# Editing a nanobody against a Hansschlegelia UPF0235 protein

The starting design is a 114-residue nanobody set against the UPF0235 protein GGR24_001845 from Hansschlegelia.

Target sequence: MSDDPPHPFAERDGRVRLRVRVTPRASRETAGAVAVDADGCAFVPVRLTAPPVEGAANAALAAFLARALRLRKSEVVIASGETSRQKTVEFPADSATTERLRRWLEGLG

Starting design: QVQLVESGGGLVQVGGSLRLSCVVSGSISSLGLMGWYRQAPGKRREMVADIWSGGSTNYAGSVKGRFTISRDNAKKTSYLQMNNVKPEDTGVYYCRLYNFKGYWGQGTQVTVSS

Structure prediction before any mutation:
Amino acid sequence: MSDDPPHPFAERDGRVRLRVRVTPRASRETAGAVAVDADGCAFVPVRLTAPPVEGAANAALAAFLARALRLRKSEVVIASGETSRQKTVEFPADSATTERLRRWLEGLG
Amino acid sequence: QVQLVESGGGLVQVGGSLRLSCVVSGSISSLGLMGWYRQAPGKRREMVADIWSGGSTNYAGSVKGRFTISRDNAKKTSYLQMNNVKPEDTGVYYCRLYNFKGYWGQGTQVTVSS
């Protein structure tokens, strides 16, 4: 079988669900190469400068992804993991957004 | 556990048509985004088409206007209608269900003969 890594996203009810893992208090905001957790589920490691307070980190994450994917910040919602470094983020699924998501993921590293 | 099974592959003449099917079985709460990929000998596996649960579709440029992806959510099935096939369409076609683990079918061979 192909060694292609699993994609860190899924779709539910017309929305993308993207798995991310947040490292707060970083020196700059970056996204790293797609990684896989112990259960075999893919995620994007994201470093944020925000402090490790969940409200601040969640807001910073939403802003970071909105910029990266050219979405409105209000369209990026933390769907799960509000108090965890392992989070699922949701945003609308349309053709333009999914194309930008794929290109963004291909460029990580 | 989730299983994807492709069918409908085979030999088809240039300019002809073929319809591939992918049935998803097992315990899964929602199908979401489903896709088709292909791999020609000596090449990397490439995306052919995908379809979102609401019906929105994307196609690789090489198949636009010739291939149509569709789905039947009640049957947990995705279809790839291949029309006006060309020799470069030859390869193993794989069904994919996008989730965080990534499920693939075993693949079905399509061979376009001149």

Residues are numbered sequentially along each chain, not by an antibody scheme. Every structure and every effect on binding described here is computed, not measured.

The binder's CDR3 lies along the target's N-terminal loop and neighboring strands, with F100 nestled among P8, F9, A10, R17, R19 and C41. From CDR1, L33 rests on the target's F9. In CDR2, W52 and S53 meet the target's E11, while D50 forms a salt bridge with the target's helical R102.

Each round edits the working design, the best so far. Edited positions always belong to the binder, and the residues they touch belong to the target.

## Round 1: F100Y + G102R

In CDR3, F100 sits against the target's strands and hydrogen-bonds backbone to backbone with A42, while G102 only grazes P6. The variant is predicted to perform better than the starting design and becomes the working design.

Y100 keeps most of the packing and adds a backbone hydrogen bond with F9. The binder's new R102 lies on P5 and P6 and bonds to the backbone of D4. Its long side chain probably reaches a loop that glycine cannot, though either edit could contribute.

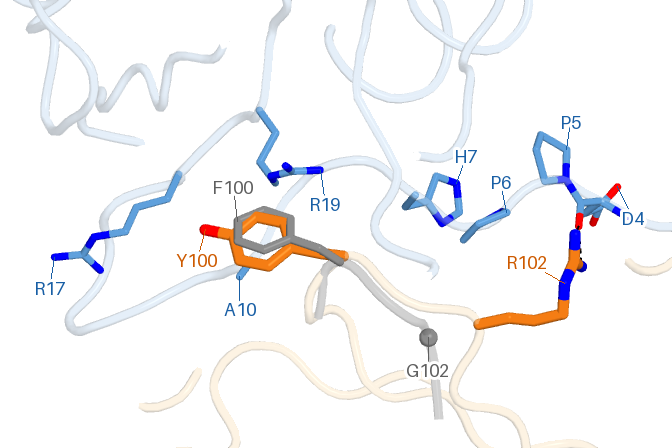
F100Y + G102R near the target's D4, P5, P6, R17 and R19, with old side chains gray, new ones orange and target residues blue. Here and below, any dashes link polar atoms that lie close in one sampled model; the text goes by what most predictions agree on, which may be fewer bonds.

## Round 2: W52M + S53V + S56T

In CDR2, W52 covers E11, G14, V16, A93 and T98, S53 hydrogen-bonds to E11, and S56 has no lasting contact. Once these edits are introduced, predicted binding becomes much weaker.

No reliable placement emerges. Losing a broad ring and a hydroxyl together may loosen CDR2, but no single edit can be blamed.

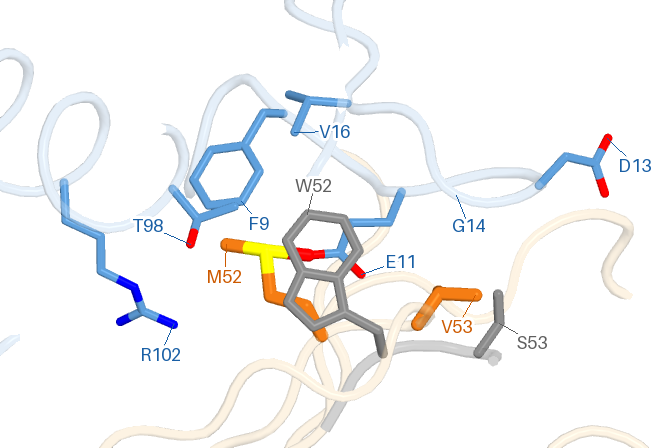
W52M + S53V beside the target's E11, G14, V16 and T98.

## Round 3: L33G + R96L + Y98H

L33 touches F9 and E11, and R96 hydrogen-bonds to H7. Y98 lies on H7 and F9 and bonds to the target's R102. In terms of predicted binding, these edits are a step backward.

The binder shifts. H98 finds P6 and the H7 backbone, but G33 and L96 contribute little, and W52 leaves E11, V16 and A93. The new contacts apparently fail to repay those losses.

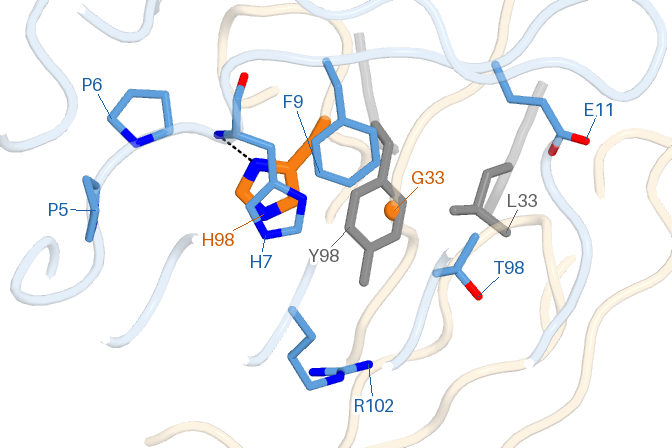
Y98H + L33G around the target's P6, H7, F9 and E11.

## Round 4: W52F + Y98W + Y100L

These edits replace the aromatics lying on V16 and T98 (W52), H7 and F9 (Y98), and P8 through A10 (Y100). Should they be adopted, the target is expected to be held far more weakly.

The complex has no dependable arrangement. All the replacements are hydrophobic, which suggests that shape matters as well as greasiness.

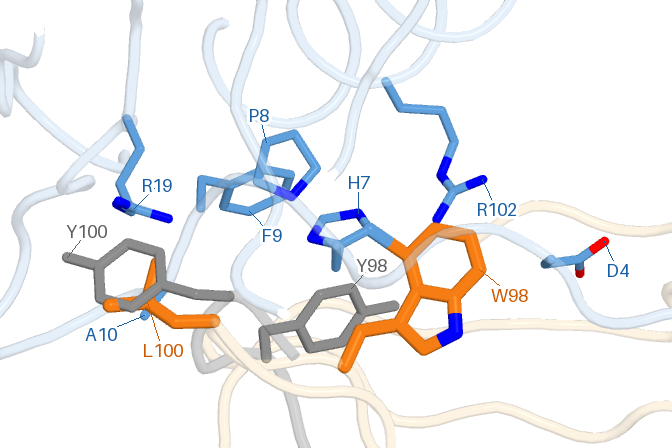
Y100L + Y98W near the target's H7, P8, F9 and R19.

## Round 5: S53Y + N99A + Y100L + R102W

S53 bonds to E11, N99 brushes F9 and A10, Y100 lies against the strands, and the binder's R102 holds the D4 backbone. Applied to the working design, these edits strongly disfavor binding in the prediction.

The binder finds no clear position. Leucine lacks the flat face of Y100 and tryptophan lacks arginine's charge and flexibility, so CDR3 may lose its footing at both.

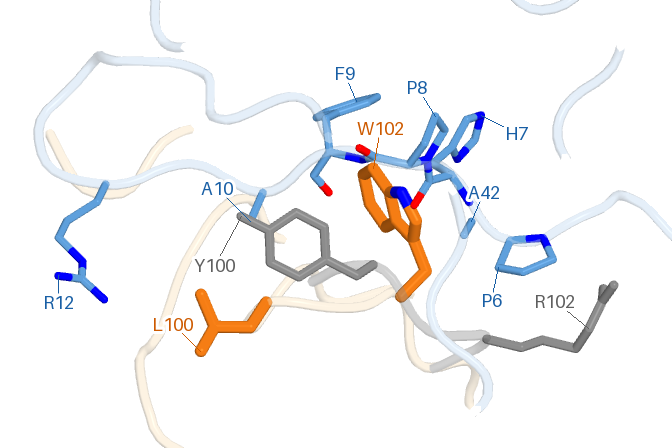
Y100L + R102W overlaid on the earlier pose, near the target's P6, P8, F9 and A42.

## Round 6: L33A + W52H + Y100T + K101T

L33 and Y100 touch F9, W52 covers V16 and T98, and K101 lies along G40 and C41 while bonding to the D39 backbone. These edits likely make a far looser binder, by prediction.

No trustworthy complex results. Every replacement is smaller, plausibly stripping packing surface from all three CDRs.

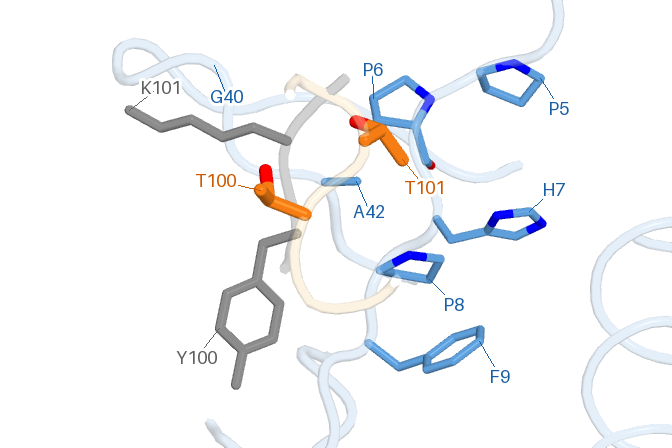
Y100T + K101T overlaid on the earlier pose, near the target's P8, F9, G40 and A42.

## Round 7: S53V + Y98W

S53 hydrogen-bonds to E11, and Y98 contacts H7, F9 and the target's R102. The variant is predicted to perform worse than the working design.

The binder moves, with V53 against F9, E11 and T98 and W98 spread from D4 through H7. L33 loses F9 and E11, and both edited positions lose their hydrogen bonds. The added packing seems insufficient compensation.

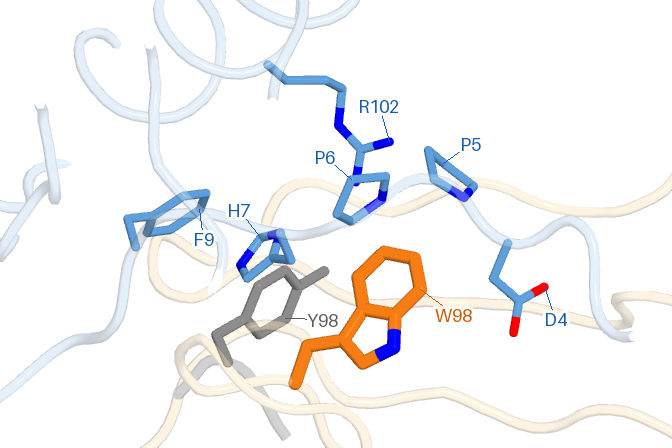
Y98W beside the target's D4, P5, P6 and H7.

## Round 8: S30D + W52M + Y98D

S30 in CDR1 only skims R12, W52 spans E11, V16 and T98, and Y98 rests on H7 and F9. Once these edits are introduced, predicted binding becomes much tighter, and all are carried forward.

The binder resettles. D30 forms a salt bridge with R12, D98 hydrogen-bonds to the side chain and backbone of H7, and M52 fits against F9, E11, T98 and the target's R102. The binder's L31 gains a backbone bond with E11, while its R96 releases H7.

Acidic side chains plausibly suit these arginine and histidine partners. W52M also appeared in round 2, so its value may depend on the accompanying edits.

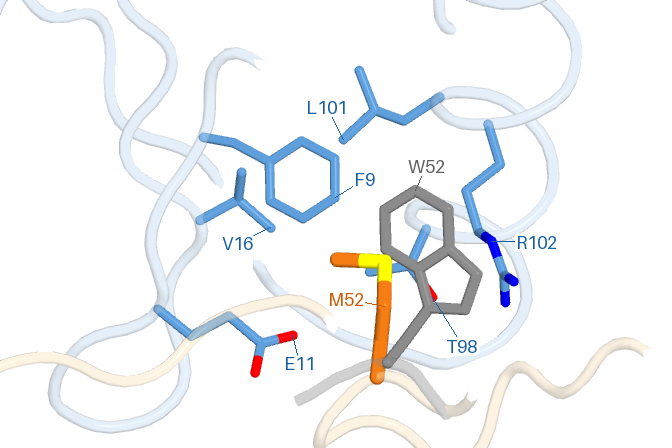
W52M near the target's F9, E11, T98 and R102, with the old binder overlaid on the new pose.

## Round 9: N99Y + Y100F + R102G

N99 touches A10. Y100 now hydrogen-bonds to the R17 backbone, and the binder's R102 forms a salt bridge with D4. In terms of predicted binding, these edits are a large step backward.

No placement is convincing. Undoing round 1 removes a hydroxyl and a charge that probably secure CDR3, although the added bulk at 99 could also interfere.

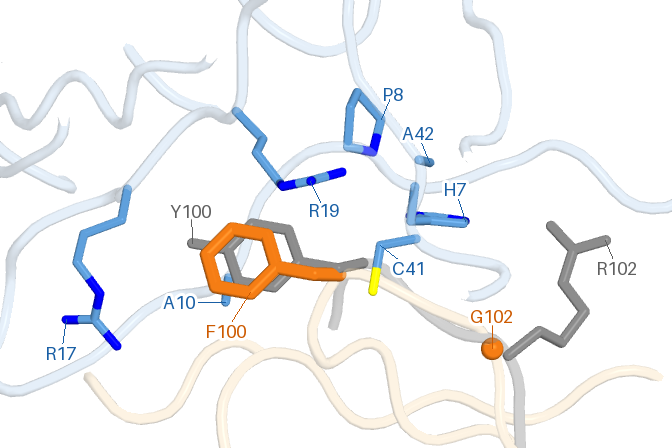
Y100F + R102G with the target's H7, P8, R17, R19 and A42.

## Round 10: L31I + N99F

L31 pairs its backbone with E11, and N99 rests on A10. Should these edits be adopted, the target is expected to be held far more weakly.

The modelled position is unreliable, and the contacts do not show why. Branching near the backbone at 31 or a rigid ring at 99 might disturb the fit.

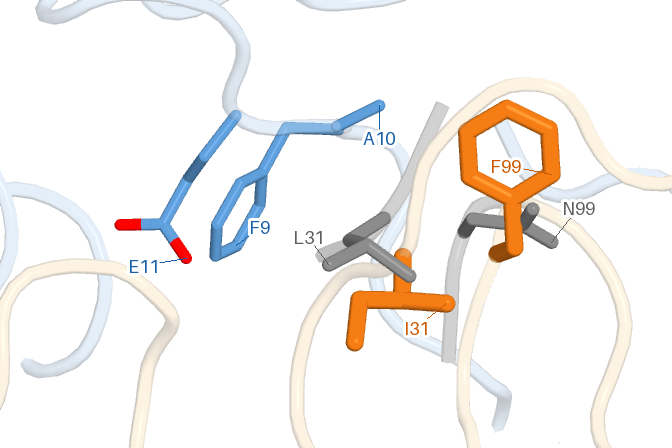
N99F + L31I beside the target's F9, A10 and E11.

## Round 11: S53N + D98S + Y100R

S53 bonds to E11, D98 bonds to H7, and Y100 packs beside R17 and R19. Applied to the working design, these edits are predicted to disfavor binding strongly.

No firm placement appears. Arginine at 100 would bring positive charge near the target's arginines, and serine at 98 may fall short of H7.

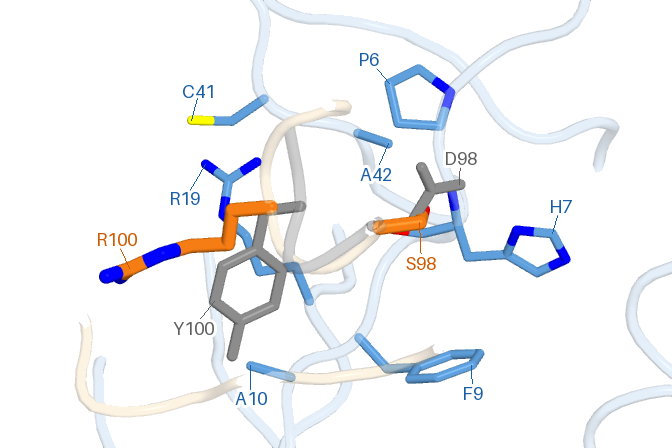
Y100R + D98S overlaid on the earlier pose, near the target's H7, F9 and R19.

## Round 12: D30L + M52T + G54Q + Y100P

D30 pairs with R12, M52 packs against the helix at T98, G54 skims A93 through S95, and Y100 makes backbone bonds with H7, F9 and A42. These edits likely make a far looser binder, by prediction.

The complex is left unresolved. Leucine cannot form the salt bridge, and proline has no backbone NH to donate, so either could contribute.

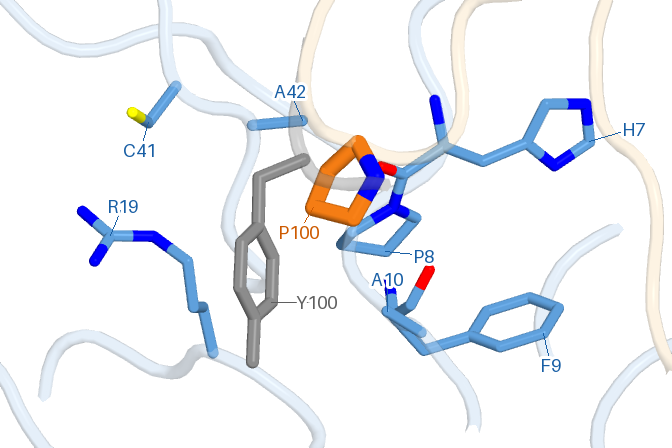
Y100P among the target's H7, P8, F9 and A42.

## Round 13: L33W + M52Y + G54H + Y100M

L33 touches H7 and F9, M52 touches F9 and the helix, G54 lies near S95, and Y100 sits by R17 and R19. The variant is predicted to perform far worse than the working design.

It has no credible placement. New rings may crowd CDR1 and CDR2, while methionine offers no ring at 100.

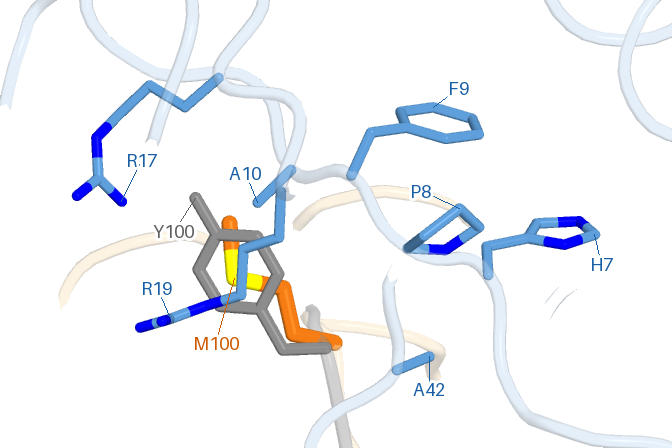
Y100M beside the target's P8, F9, R17 and R19.

## Round 14: S53V + Y100F + R102G

S53 bonds to E11, Y100 to the R17 backbone, and the binder's R102 to D4 and P5. Once these edits are introduced, predicted binding becomes much weaker.

The binder slides. F100 still packs but loses the R17 hydrogen bond, G102 keeps only a backbone link to D4, and V53 has no lasting partner. D30 also loses R12. Together with round 9, this suggests that the round 1 pair helps hold the pose.

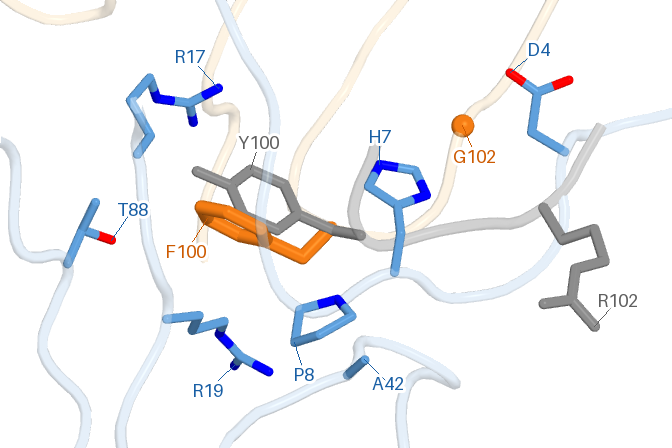
Y100F + R102G near the target's D4, H7, R17, R19 and T88.

## Round 15: S53V + G54S + S56T + N99M

S53 bonds to E11, G54 skims A93 through S95, S56 bonds to the target's R102, and N99 touches A10. In terms of predicted binding, these edits are an improvement, and they join the working design.

V53 packs against E11, S54 meets S95, and T56 hydrogen-bonds to E99, while M99 makes only glancing contact. The binder's S29 gains a bond to R12, and its L33 and M52 leave F9.

Small hydroxyl side chains probably suit the helix's polar face. S53V also appeared in three losing variants, so the gain is best credited to the combination.

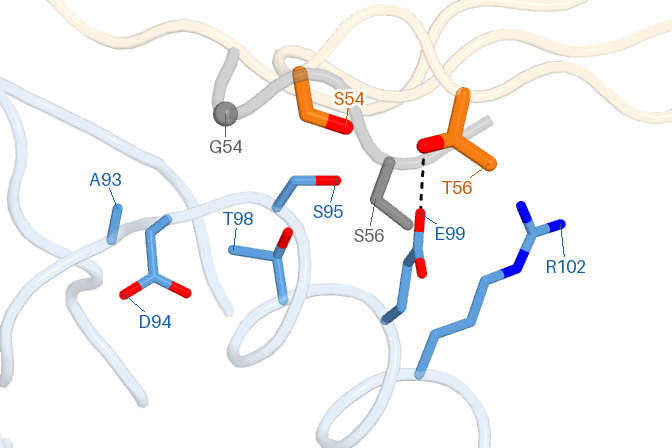
S56T + G54S along the target's S95, T98, E99 and R102.

## Round 16: D98E + R102S

D98 touches P6 and bonds to the H7 backbone. The binder's R102 bonds to the D4 and P5 backbones and pairs with the charge of D4. Should these edits be adopted, the target is expected to be held far more weakly.

E98 keeps the contacts of aspartate, whereas S102 merely brushes P6. Losing the arginine is therefore the likelier cause.

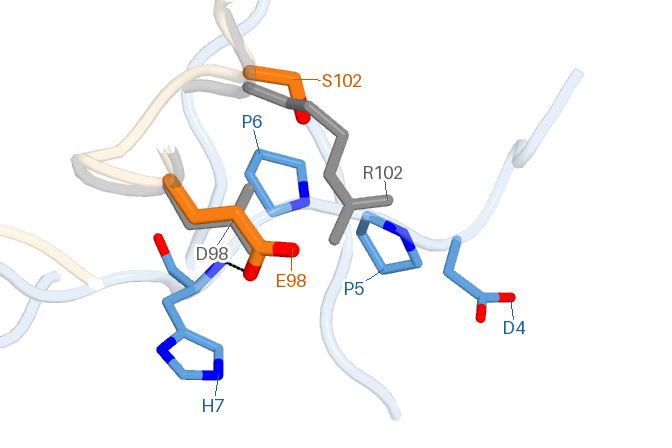
D98E + R102S beside the target's D4, P5, P6 and H7.

## Round 17: T56R + R102K

T56 hydrogen-bonds to E99, and the binder's R102 grips D4 through P6. Applied to the working design, these edits strongly disfavor binding in the prediction.

R56 gains a salt bridge with E99 but sits close to the target's like-charged R102, which loses the binder's D50 and L33. K102 keeps P6 and the D4 backbone, but not the salt bridge or the P5 bond. Repulsion may offset the new charge pair, and lysine seems unable to replace arginine's forked tip.

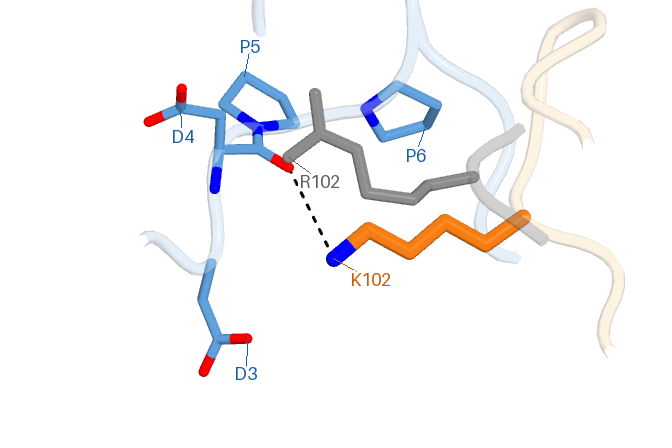
R102K beside the target's D3, D4, P5 and P6.

## Round 18: M52E + D98H + Y100D

M52 rests on the target's T98 and R102, D98 on P6 and H7, and Y100 on F9, A10, R17 and R19. These edits likely make a far looser binder, by prediction.

No dependable complex forms. Despite the nearby arginines, acids at 52 and 100 may be costly to bury and poor substitutes for packing.

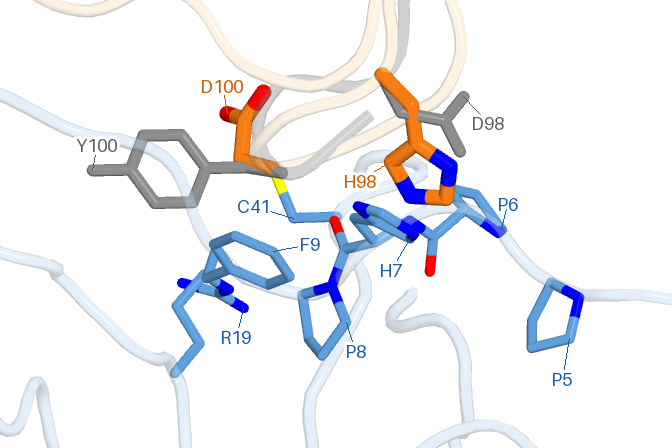
Y100D + D98H overlaid on the earlier pose, near the target's P6, H7, F9 and R19.

## Round 19: N58Q + D98V

N58 in CDR2 grazes the target's R102, and D98 bonds to the H7 backbone. The variant is predicted to perform far worse than the working design.

Its placement is uncertain. Valine's side chain cannot hydrogen-bond, a plausible cause, though N58Q is not tested alone.

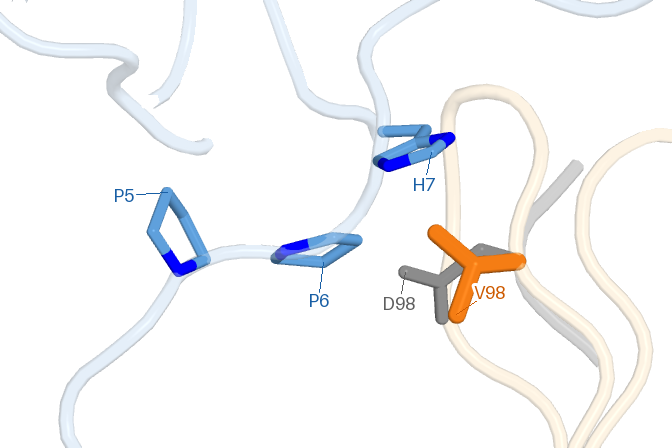
D98V overlaid on the earlier pose, beside the target's P5, P6 and H7.

## The resulting design

The best design comes from round 15 and carries S30D + W52M + S53V + G54S + S56T + Y98D + N99M + F100Y + G102R. Its interface is modelled with confidence, and it is predicted to bind far better than the start.

Final design: QVQLVESGGGLVQVGGSLRLSCVVSGSISDLGLMGWYRQAPGKRREMVADIMVSGTTNYAGSVKGRFTISRDNAKKTSYLQMNNVKPEDTGVYYCRLDMYKRYWGQGTQVTVSS

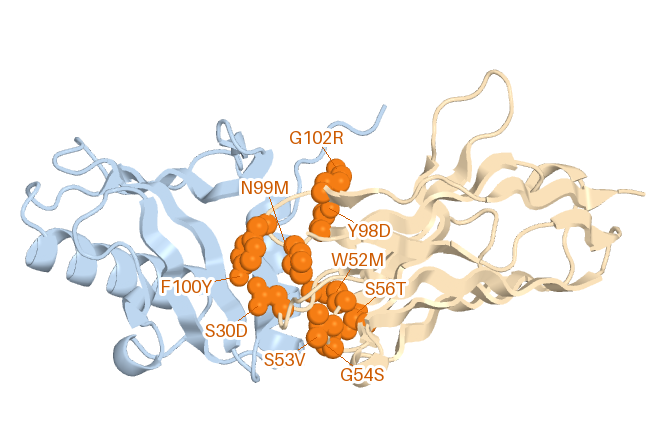
The whole final complex, with the target pale blue, the binder pale orange and side chains that differ from the start as orange spheres.

## What this target wants

Because edits came in groups, single-position preferences are inferences. In CDR3, the predictions favor tyrosine at 100, packed on the target's F9, A10, R17 and R19 with its backbone bonded to H7 and A42. They also favor arginine at 102 for the target's D4 through P6, aspartate at 98 for H7, and the original K101 along D39 through C41.

In CDR1, they favor aspartate at 30 facing the target's R12, with L31 pairing its backbone to E11. In CDR2, they favor D50 opposite the target's R102, flexible methionine at 52, valine at 53 in this setting, and small hydroxyl side chains at 54 and 56 along the helix.

The predictions argue against non-aromatic residues at 100, replacing the arginine at 102 even with lysine, rings at 99, and positive charge at 56 beside the target's R102.